Shaping a nanobody against a Methylobacterium DUF6894 protein

The target was a DUF6894 family protein from Methylobacterium, or possibly one domain of it.

Target sequence: MKRDLVEPSIGKQMQRFYFDVQNDEAETDHVGVLCRDLDGVRACAVRTAACIAAEEAALRSHYHIIIIVRNEDGQTVFKTSLHIASV

Starting nanobody: QVQLQESGGGLVQAGGSLRLSCAASGRTFILISMGWFRQAPGKEREFVAAIELDVGQTYDADSVKGRFAISRDNAKNTVYLQMNSLKPEDTAVYYCAASARTNLRDVDDDKAYWGQGTQVTVSS

The two are predicted to dock like this:
Amino acid sequence: MKRDLVEPSIGKQMQRFYFDVQNDEAETDHVGVLCRDLDGVRACAVRTAACIAAEEAALRSHYHIIIIVRNEDGQTVFKTSLHIASV
Amino acid sequence: QVQLQESGGGLVQAGGSLRLSCAASGRTFILISMGWFRQAPGKEREFVAAIELDVGQTYDADSVKGRFAISRDNAKNTVYLQMNSLKPEDTAVYYCAASARTNLRDVDDDKAYWGQGTQVTVSS
Repeated sequence: MKRDLVEPSIGKQMQRFYFDVQNDEAETDHVGVLCRDLDGVRACAVRTAACIAAEEAALRSHYHIIIIVRNEDGQTVFKTSLHIASV
Repeated sequence: QVQLQESGGGLVQAGGSLRLSCAASGRTFILISMGWFRQAPGKEREFVAAIELDVGQTYDADSVKGRFAISRDNAKNTVYLQMNSLKPEDTAVYYCAASARTNLRDVDDDKAYWGQGTQVTVSS
């Protein structure tokens, strides 16, 4: 019965990715998030940057944030940044 | 920018169960993670459980693993903590927390939103 089911992720090992935040401070992620694929990782990183920037927009005229995503080997696999400047 | 309201606390006998709820309101679209901390009298606040709202990944403290389960509603504005096999050492004020960071466990207090807390008391 279950041998007839085909799911794209069956047998694919999930990987852990670490989402570091760099702004005025460096916030290192020591726990990480299990993710199925890099498309989800990239979406999460961009959303995190946007959400933090939305918090800061009411408080600052300039704000720059970088999200750096590392794999389990410590290698950077994705990086995104946002810059807010009120004119 | 975000308000959190806990509910579901109370008095329960050891071995019993409780379900806590935390409803977020306000600018909830900025939230990436939500979860629970607890603080017993005279002790430091400790992490209990968290969920990353987009992917649904959960994290549990070792002290509650297998007994507590965190979950979320479909709208991702409410999280639940199902607490089973309760022990007297689970007695504490339970605080809901939420953040724009993916890792709530290690989040600095000023980078998270906090509820007022709900008391859980487990009697022997």

The site combined a helical face running from Cys44 to Ala58, strand residues including Phe19, Val33 and Leu34, and an acidic loop carrying Glu25, Glu27 and Asp29 alongside Val31. The nanobody met it mainly through its three binding loops, CDR1, CDR2 and CDR3. Numbering is sequential along each chain and follows no antibody scheme.

The structures and binding effects here were computed, not measured in a laboratory. A script chose the swaps, and each mutant was built on and compared with the best nanobody so far, called the working design.

F29H replaced a CDR1 phenylalanine whose backbone hydrogen-bonded to target Arg47. Our calculations indicated that the swap was about neutral toward complex formation, and it was not kept. His29 only grazed target Arg47 and Cys51. Elsewhere, binder Gln57 and Thr102 gained contacts while Gln1 lost one, so the changes may have balanced out.

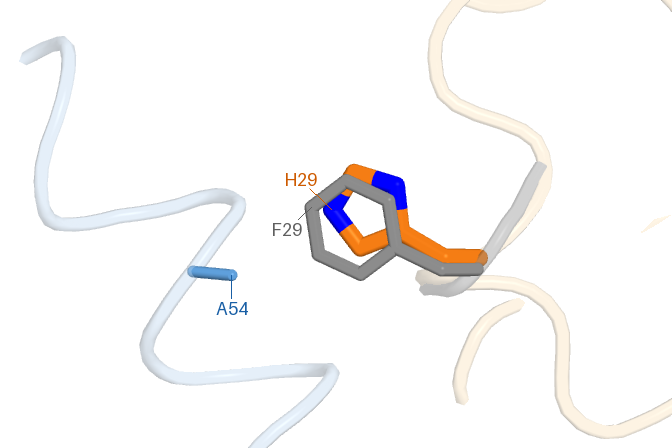
F29H near target Ala54, with the old side chain in gray, the new one in orange and the target in blue. Each close-up shows one of several predicted models, with close polar atoms joined by dashes; some don't hold up in repeat predictions, and the text doesn't count them.

Y59N and N103R came together. Binder Tyr59 in CDR2 and Asn103 in CDR3 both rested against target Val31, and they hydrogen-bonded to the target's Gly32 backbone and Asp29, respectively. Against the working design, predicted binding was far weaker, and the pair was dropped. The mutant could not be placed reliably on the target, leaving no contacts to explain the loss.

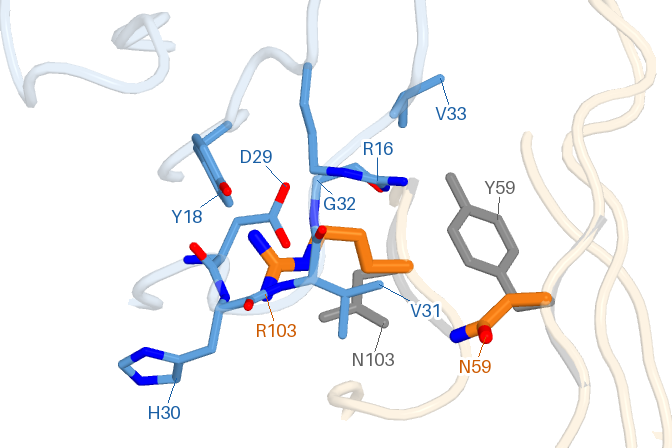
N103R and Y59N laid onto the earlier pose, with target Arg16, Tyr18 and Asp29 through Val33.

R101Y changed a CDR3 arginine that formed salt bridges with target Glu27 and Glu55 and leaned on Ile52. Next to the working design, this mutant was predicted to bind far worse and was discarded. No dependable bound arrangement emerged. Tyrosine has no positive charge, so it probably could not link the acidic loop to the helix as arginine had.

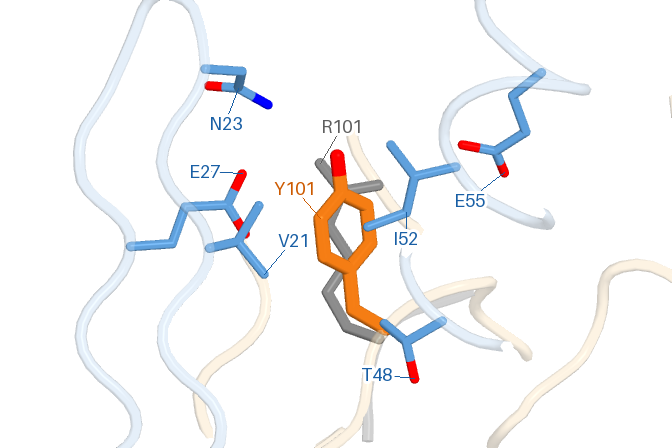
R101Y laid onto the earlier pose, among target residues including Glu27, Ile52 and Glu55.

D108S altered a CDR3 aspartate that had no lasting contact with the target. The bottom line was improved predicted binding, and Ser108 entered the working design. The serine made no steady contact either, although binder Thr102 now reached target Val33. The contacts leave the gain largely unexplained, but removing a negative charge near an acidic surface may have helped.

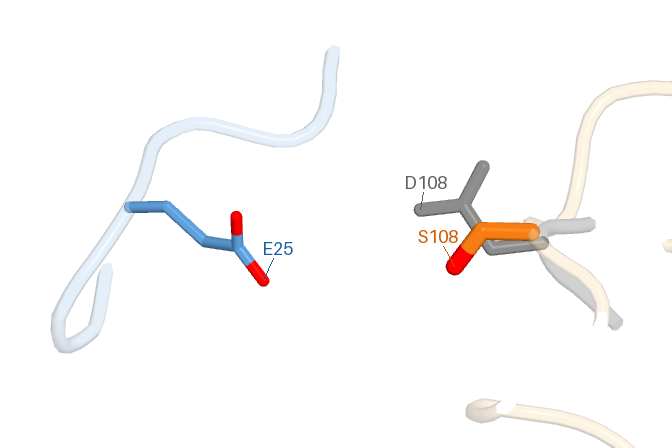
D108S with target Glu25.

Y59F and Y113A changed two binder tyrosines. Tyr59 lay against target Val31, while Tyr113 in CDR3 both pressed against and hydrogen-bonded to target Glu55. Our calculations indicated that the pair strongly disfavored complex formation, so it was set aside. Phe59 still met target Val31, but Ala113 lost its hold on the target. Binder Gln1 and Thr102 also let go of target Glu55 and Val33, respectively, though binder Arg101 gained a salt bridge to target Glu56. The loosened grip on Glu55 is a plausible cause, but neither swap was tested alone.

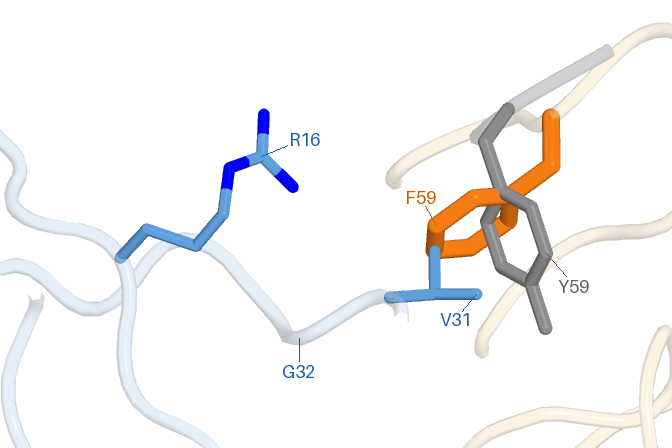
Y59F with target Arg16, Val31 and Gly32.

I30L and I32Q both lay in CDR1, where Ile30 touched target Glu55 and Ile32 sat against target Arg47, Thr48 and Cys51. Compared with the working design, modelled binding was stronger, and both swaps were carried forward. Leu30 spread across target Cys51, Ala54 and Glu55, while Gln32 stayed against target Arg47 and Thr48 and hydrogen-bonded to both. Together, broader coverage of the helix and new polar bonds seemingly outweighed contacts lost by binder Gln1, Arg27 and Leu31.

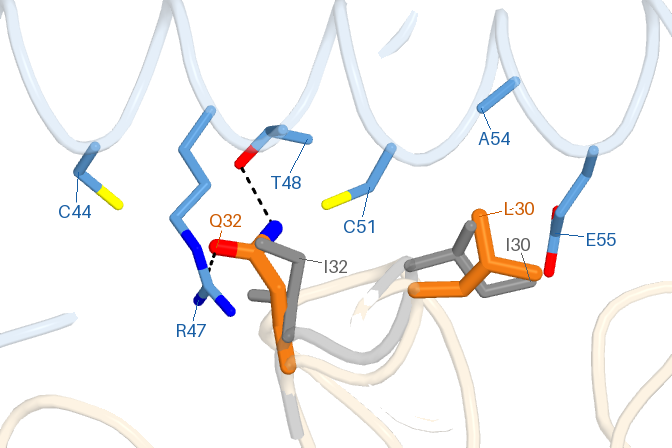
I32Q and I30L with target Cys44, Arg47, Thr48, Cys51, Ala54 and Glu55.

R27K and Y59M replaced a CDR1 arginine that brushed target Ala54 and Ala58, and the tyrosine beside target Val31. This mutant was expected to bind worse than the working design and was not kept. Lys27 had no stable partner, while Met59 retained the Val31 contact. These small changes did not clearly account for the result.

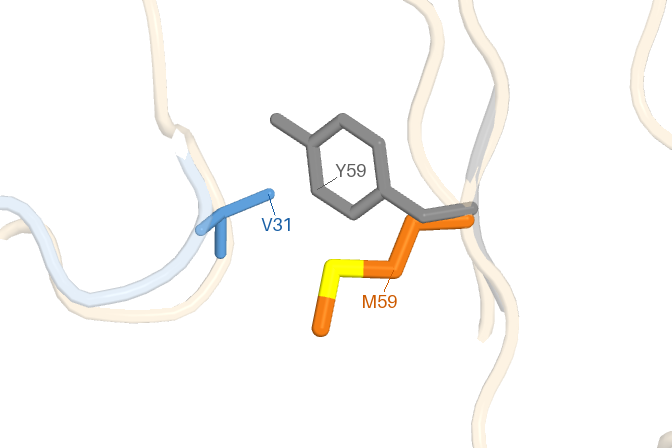
Y59M with target Val31.

Y59D, on its own, put a short acidic side chain in place of the ring that rested on target Val31. The computed bottom line was essentially unaffected binding, and Tyr59 stayed. Asp59 hardly reached the valine, which suggests that the ring's contact contributed little.

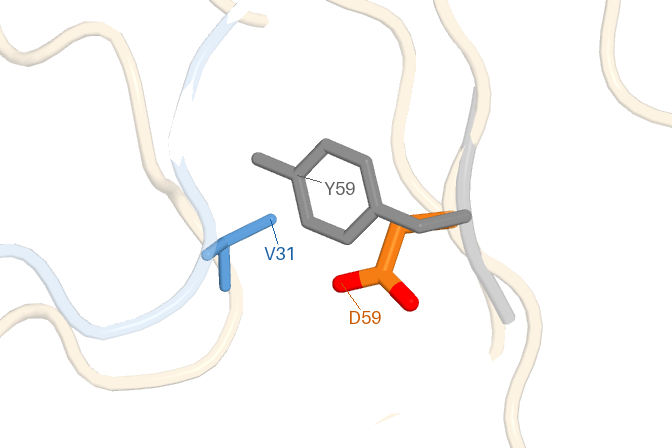
Y59D with target Val31.

E52F changed a CDR2 glutamate that only skimmed target Val33. Our calculations indicated that the swap favored complex formation, and it joined the working design. Phe52 settled against target Val33 and Cys44. Binder Thr102 also reached target Phe19, and the backbone of binder Leu31 regained a hydrogen bond to target Arg47. An aromatic ring probably suited this nonpolar patch better than a carboxylate, which is costly to take out of water.

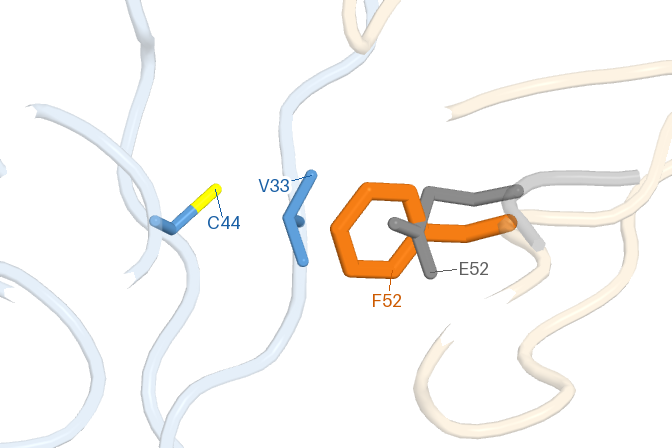
E52F with target Val33 and Cys44.

R101G removed the side chain that bridged target Glu27 and Glu55 and lay on Ile52. Versus the working design, predicted binding was much weaker, so Arg101 remained. The mutant had no trustworthy placement on the target. Since bulky tyrosine and tiny glycine fared alike, the position likely depended on arginine's charge and reach.

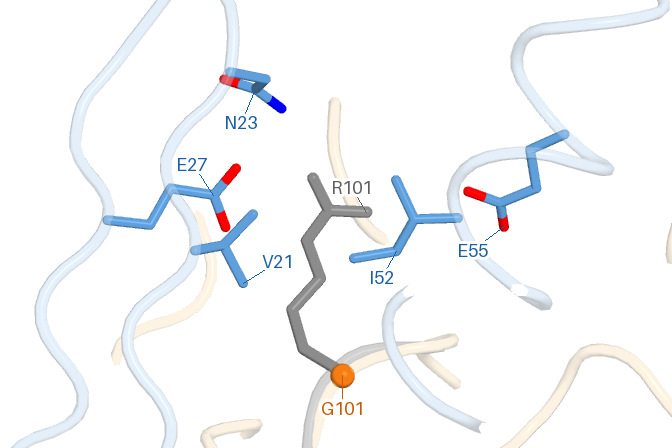
R101G laid onto the earlier pose, with target Val21, Asn23, Glu27, Ile52 and Glu55.

Y59P exchanged the tyrosine on target Val31 for proline. Next to the working design, the mutant was predicted to bind worse, and it was dropped. Pro59 made no lasting contact, binder Phe29 lost its backbone bond to target Arg47, and binder Thr102 left target Phe19. Because aspartate had been tolerated here, proline's constraint on the backbone is a likelier cause than the missing ring.

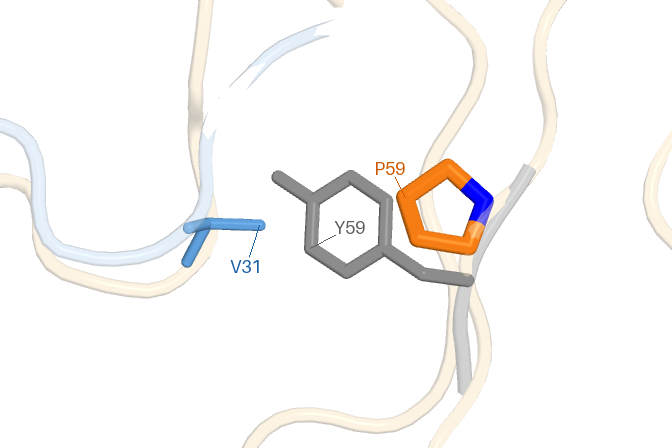
Y59P with target Val31.

Y59H and N103L changed two residues that touched target Val31, with Asn103 also hydrogen-bonding to target Asp29. The upshot was poorer predicted binding, and neither was kept. Both new side chains met Val31, but Leu103 lay against Asp29 without a hydrogen bond. Covering a charged group with a nonpolar one may have been costly, although the histidine could also have contributed.

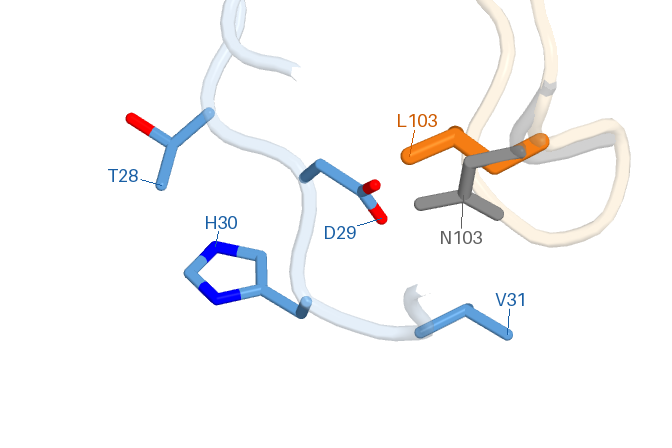
N103L with target Thr28, Asp29, His30 and Val31.

R105E reversed the charge of a CDR3 residue that leaned on target Val31. Our calculations indicated little effect on complex formation, and Arg105 stayed. Glu105 formed a salt bridge with target Arg3, and binder Gln57 picked up target Val6 and Glu7, while binder Phe52 lost target Cys44. The gains and losses apparently offset each other.

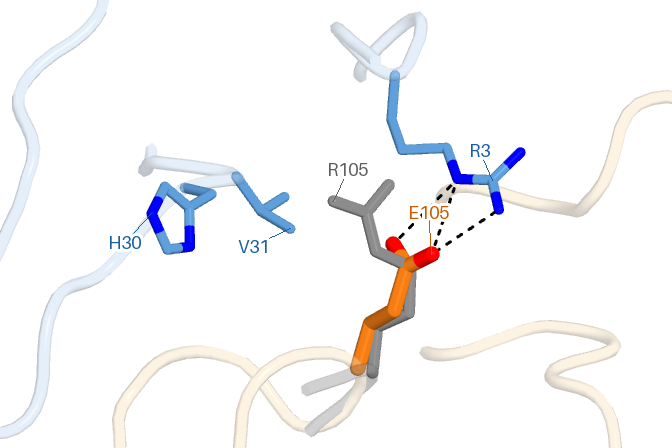
R105E with target Arg3, His30 and Val31.

F29D and L30I altered CDR1, where the Phe29 backbone bonded to target Arg47 and Leu30 covered target Cys51, Ala54 and Glu55. Against the working design, modelled binding was weaker, and the pair was discarded. Binder Asp29 kept the backbone bond, but Ile30 missed target Ala54. Binder Arg27 gained a bond to the Ala54 backbone, and binder Gln1 lost its bond to the Glu55 backbone. Reduced helix coverage or the added negative charge could have been responsible.

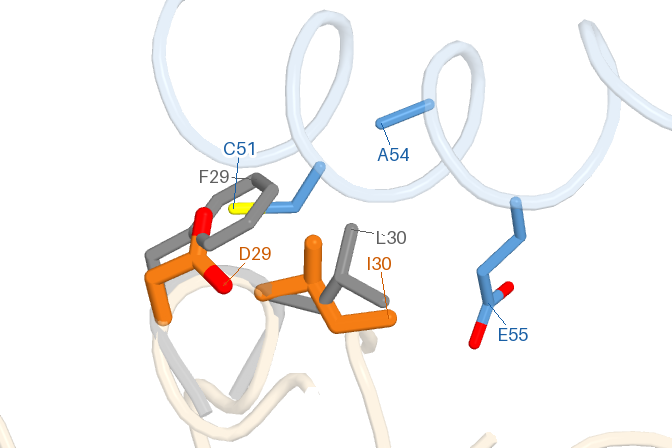
L30I and F29D with target Cys51, Ala54 and Glu55.

T102L replaced the CDR3 threonine nestled against target Phe19 and Val33. The mutant was predicted to bind about as well as the working design and was not adopted. Leu102 kept both partners, but binder Leu30 and Phe52 lost target Cys51 and Cys44, respectively. The extra bulk may have shifted the fit without improving it.

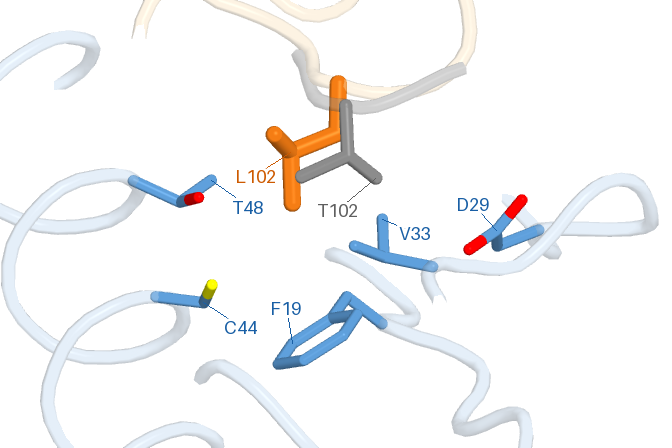
T102L with target Phe19, Asp29, Val33, Cys44 and Thr48.

L31F and Y59D changed a CDR1 leucine whose backbone bonded to target Arg47, along with the tyrosine on target Val31. The bottom line was poorer computed binding, so both were left behind. Phe31 and Asp59 only brushed those partners, and binder Gln1 lost its bond to target Glu55. Y59D alone had been neutral, which points toward L31F, although that test used an earlier working design.

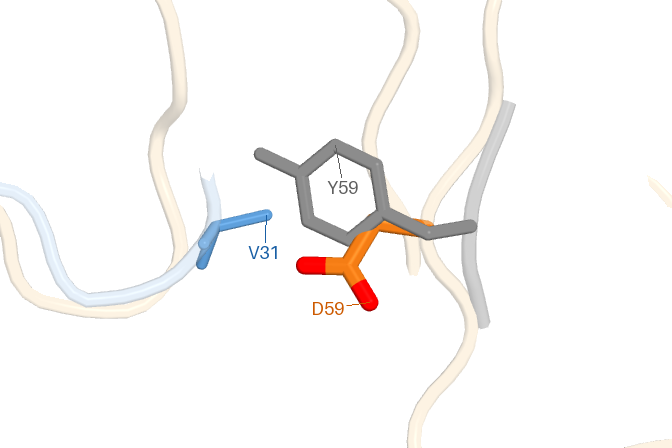
Y59D beside target Val31.

K111R changed a CDR3 lysine that touched target Glu25 and Glu27 and formed a salt bridge with Glu25. Our calculations indicated that the swap was roughly neutral toward complex formation, and Lys111 remained. Arg111 bridged both glutamates, and binder Asp106 gained a hydrogen bond to target His30. Lysine may already have supplied most of the benefit of a positive charge there.

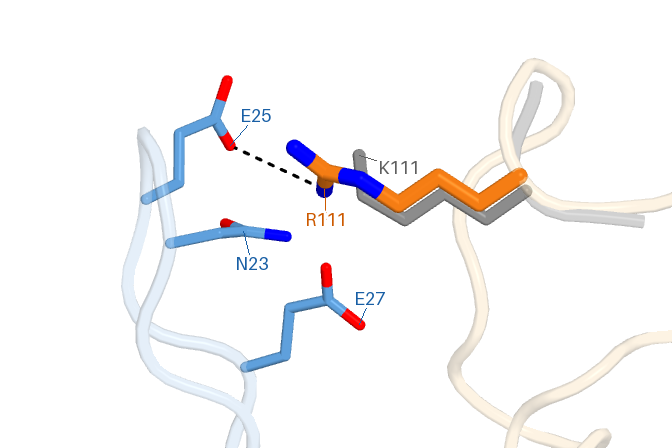
K111R with target Asn23, Glu25 and Glu27.

Q57F and Y113E came together. Gln57 in CDR2 hydrogen-bonded to the backbone of target Gly32 and Leu34 and lay along Val33 and Leu34, while binder Tyr113 held target Glu55. Versus the working design, predicted binding was weaker, and neither swap was kept. Phe57 touched target Arg16, Val33 and Leu34 without those hydrogen bonds, and Glu113 found no steady partner. Binder Arg101 traded target Glu55 for Glu56, and binder Gln1 and Leu31 lost their hydrogen bonds. Lost polar contacts and repulsion from target Glu55 may both have mattered.

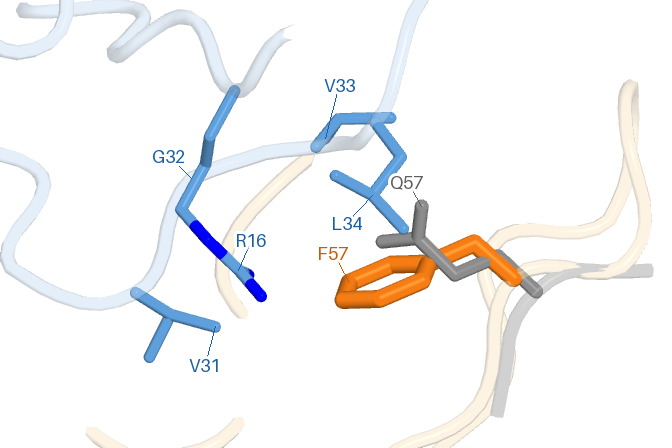
Q57F with target Arg16 and Val31 through Leu34.

The best design overall carried I30L, I32Q, E52F and D108S. It was predicted to bind far better than the starting nanobody, with a confidently modelled interface.

Final sequence: QVQLQESGGGLVQAGGSLRLSCAASGRTFLLQSMGWFRQAPGKEREFVAAIFLDVGQTYDADSVKGRFAISRDNAKNTVYLQMNSLKPEDTAVYYCAASARTNLRDVSDDKAYWGQGTQVTVSS

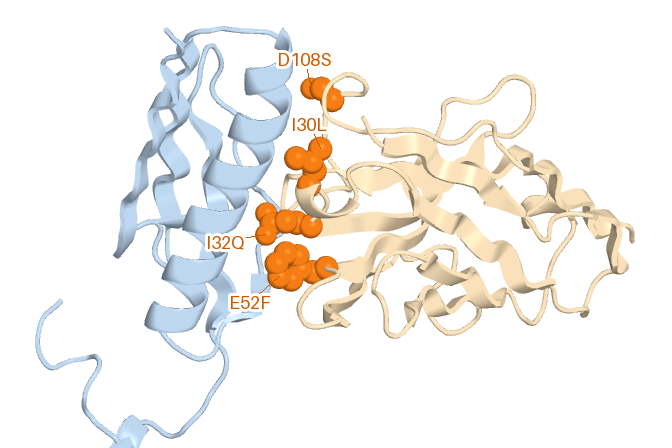
The final complex, with the target in pale blue, the binder in pale orange and the side chains that differ from the start as orange spheres.

For this target, the predictions favored a binder that met the acidic residues with positive charge and hydrogen bonds. The clearest case was binder Arg101, spanning target Glu27 and Glu55. Either lysine or arginine served at binder position 111, and serine was preferred to aspartate at 108. Paired swaps also suggested keeping binder Tyr113 on target Glu55, Asn103 on target Asp29 and Gln57 along the target backbone.

Elsewhere, the predictions favored phenylalanine at binder position 52 against target Val33 and Cys44, and binder Leu30 together with Gln32 along the helix, probably with Leu31 left between them. Binder positions 59, 102 and 105 allowed some change without gain. The predictions argued against replacing Arg101 or putting proline at 59 and, more tentatively, against giving up hydrogen bonds for nonpolar contact or loosening the hold on target Glu55.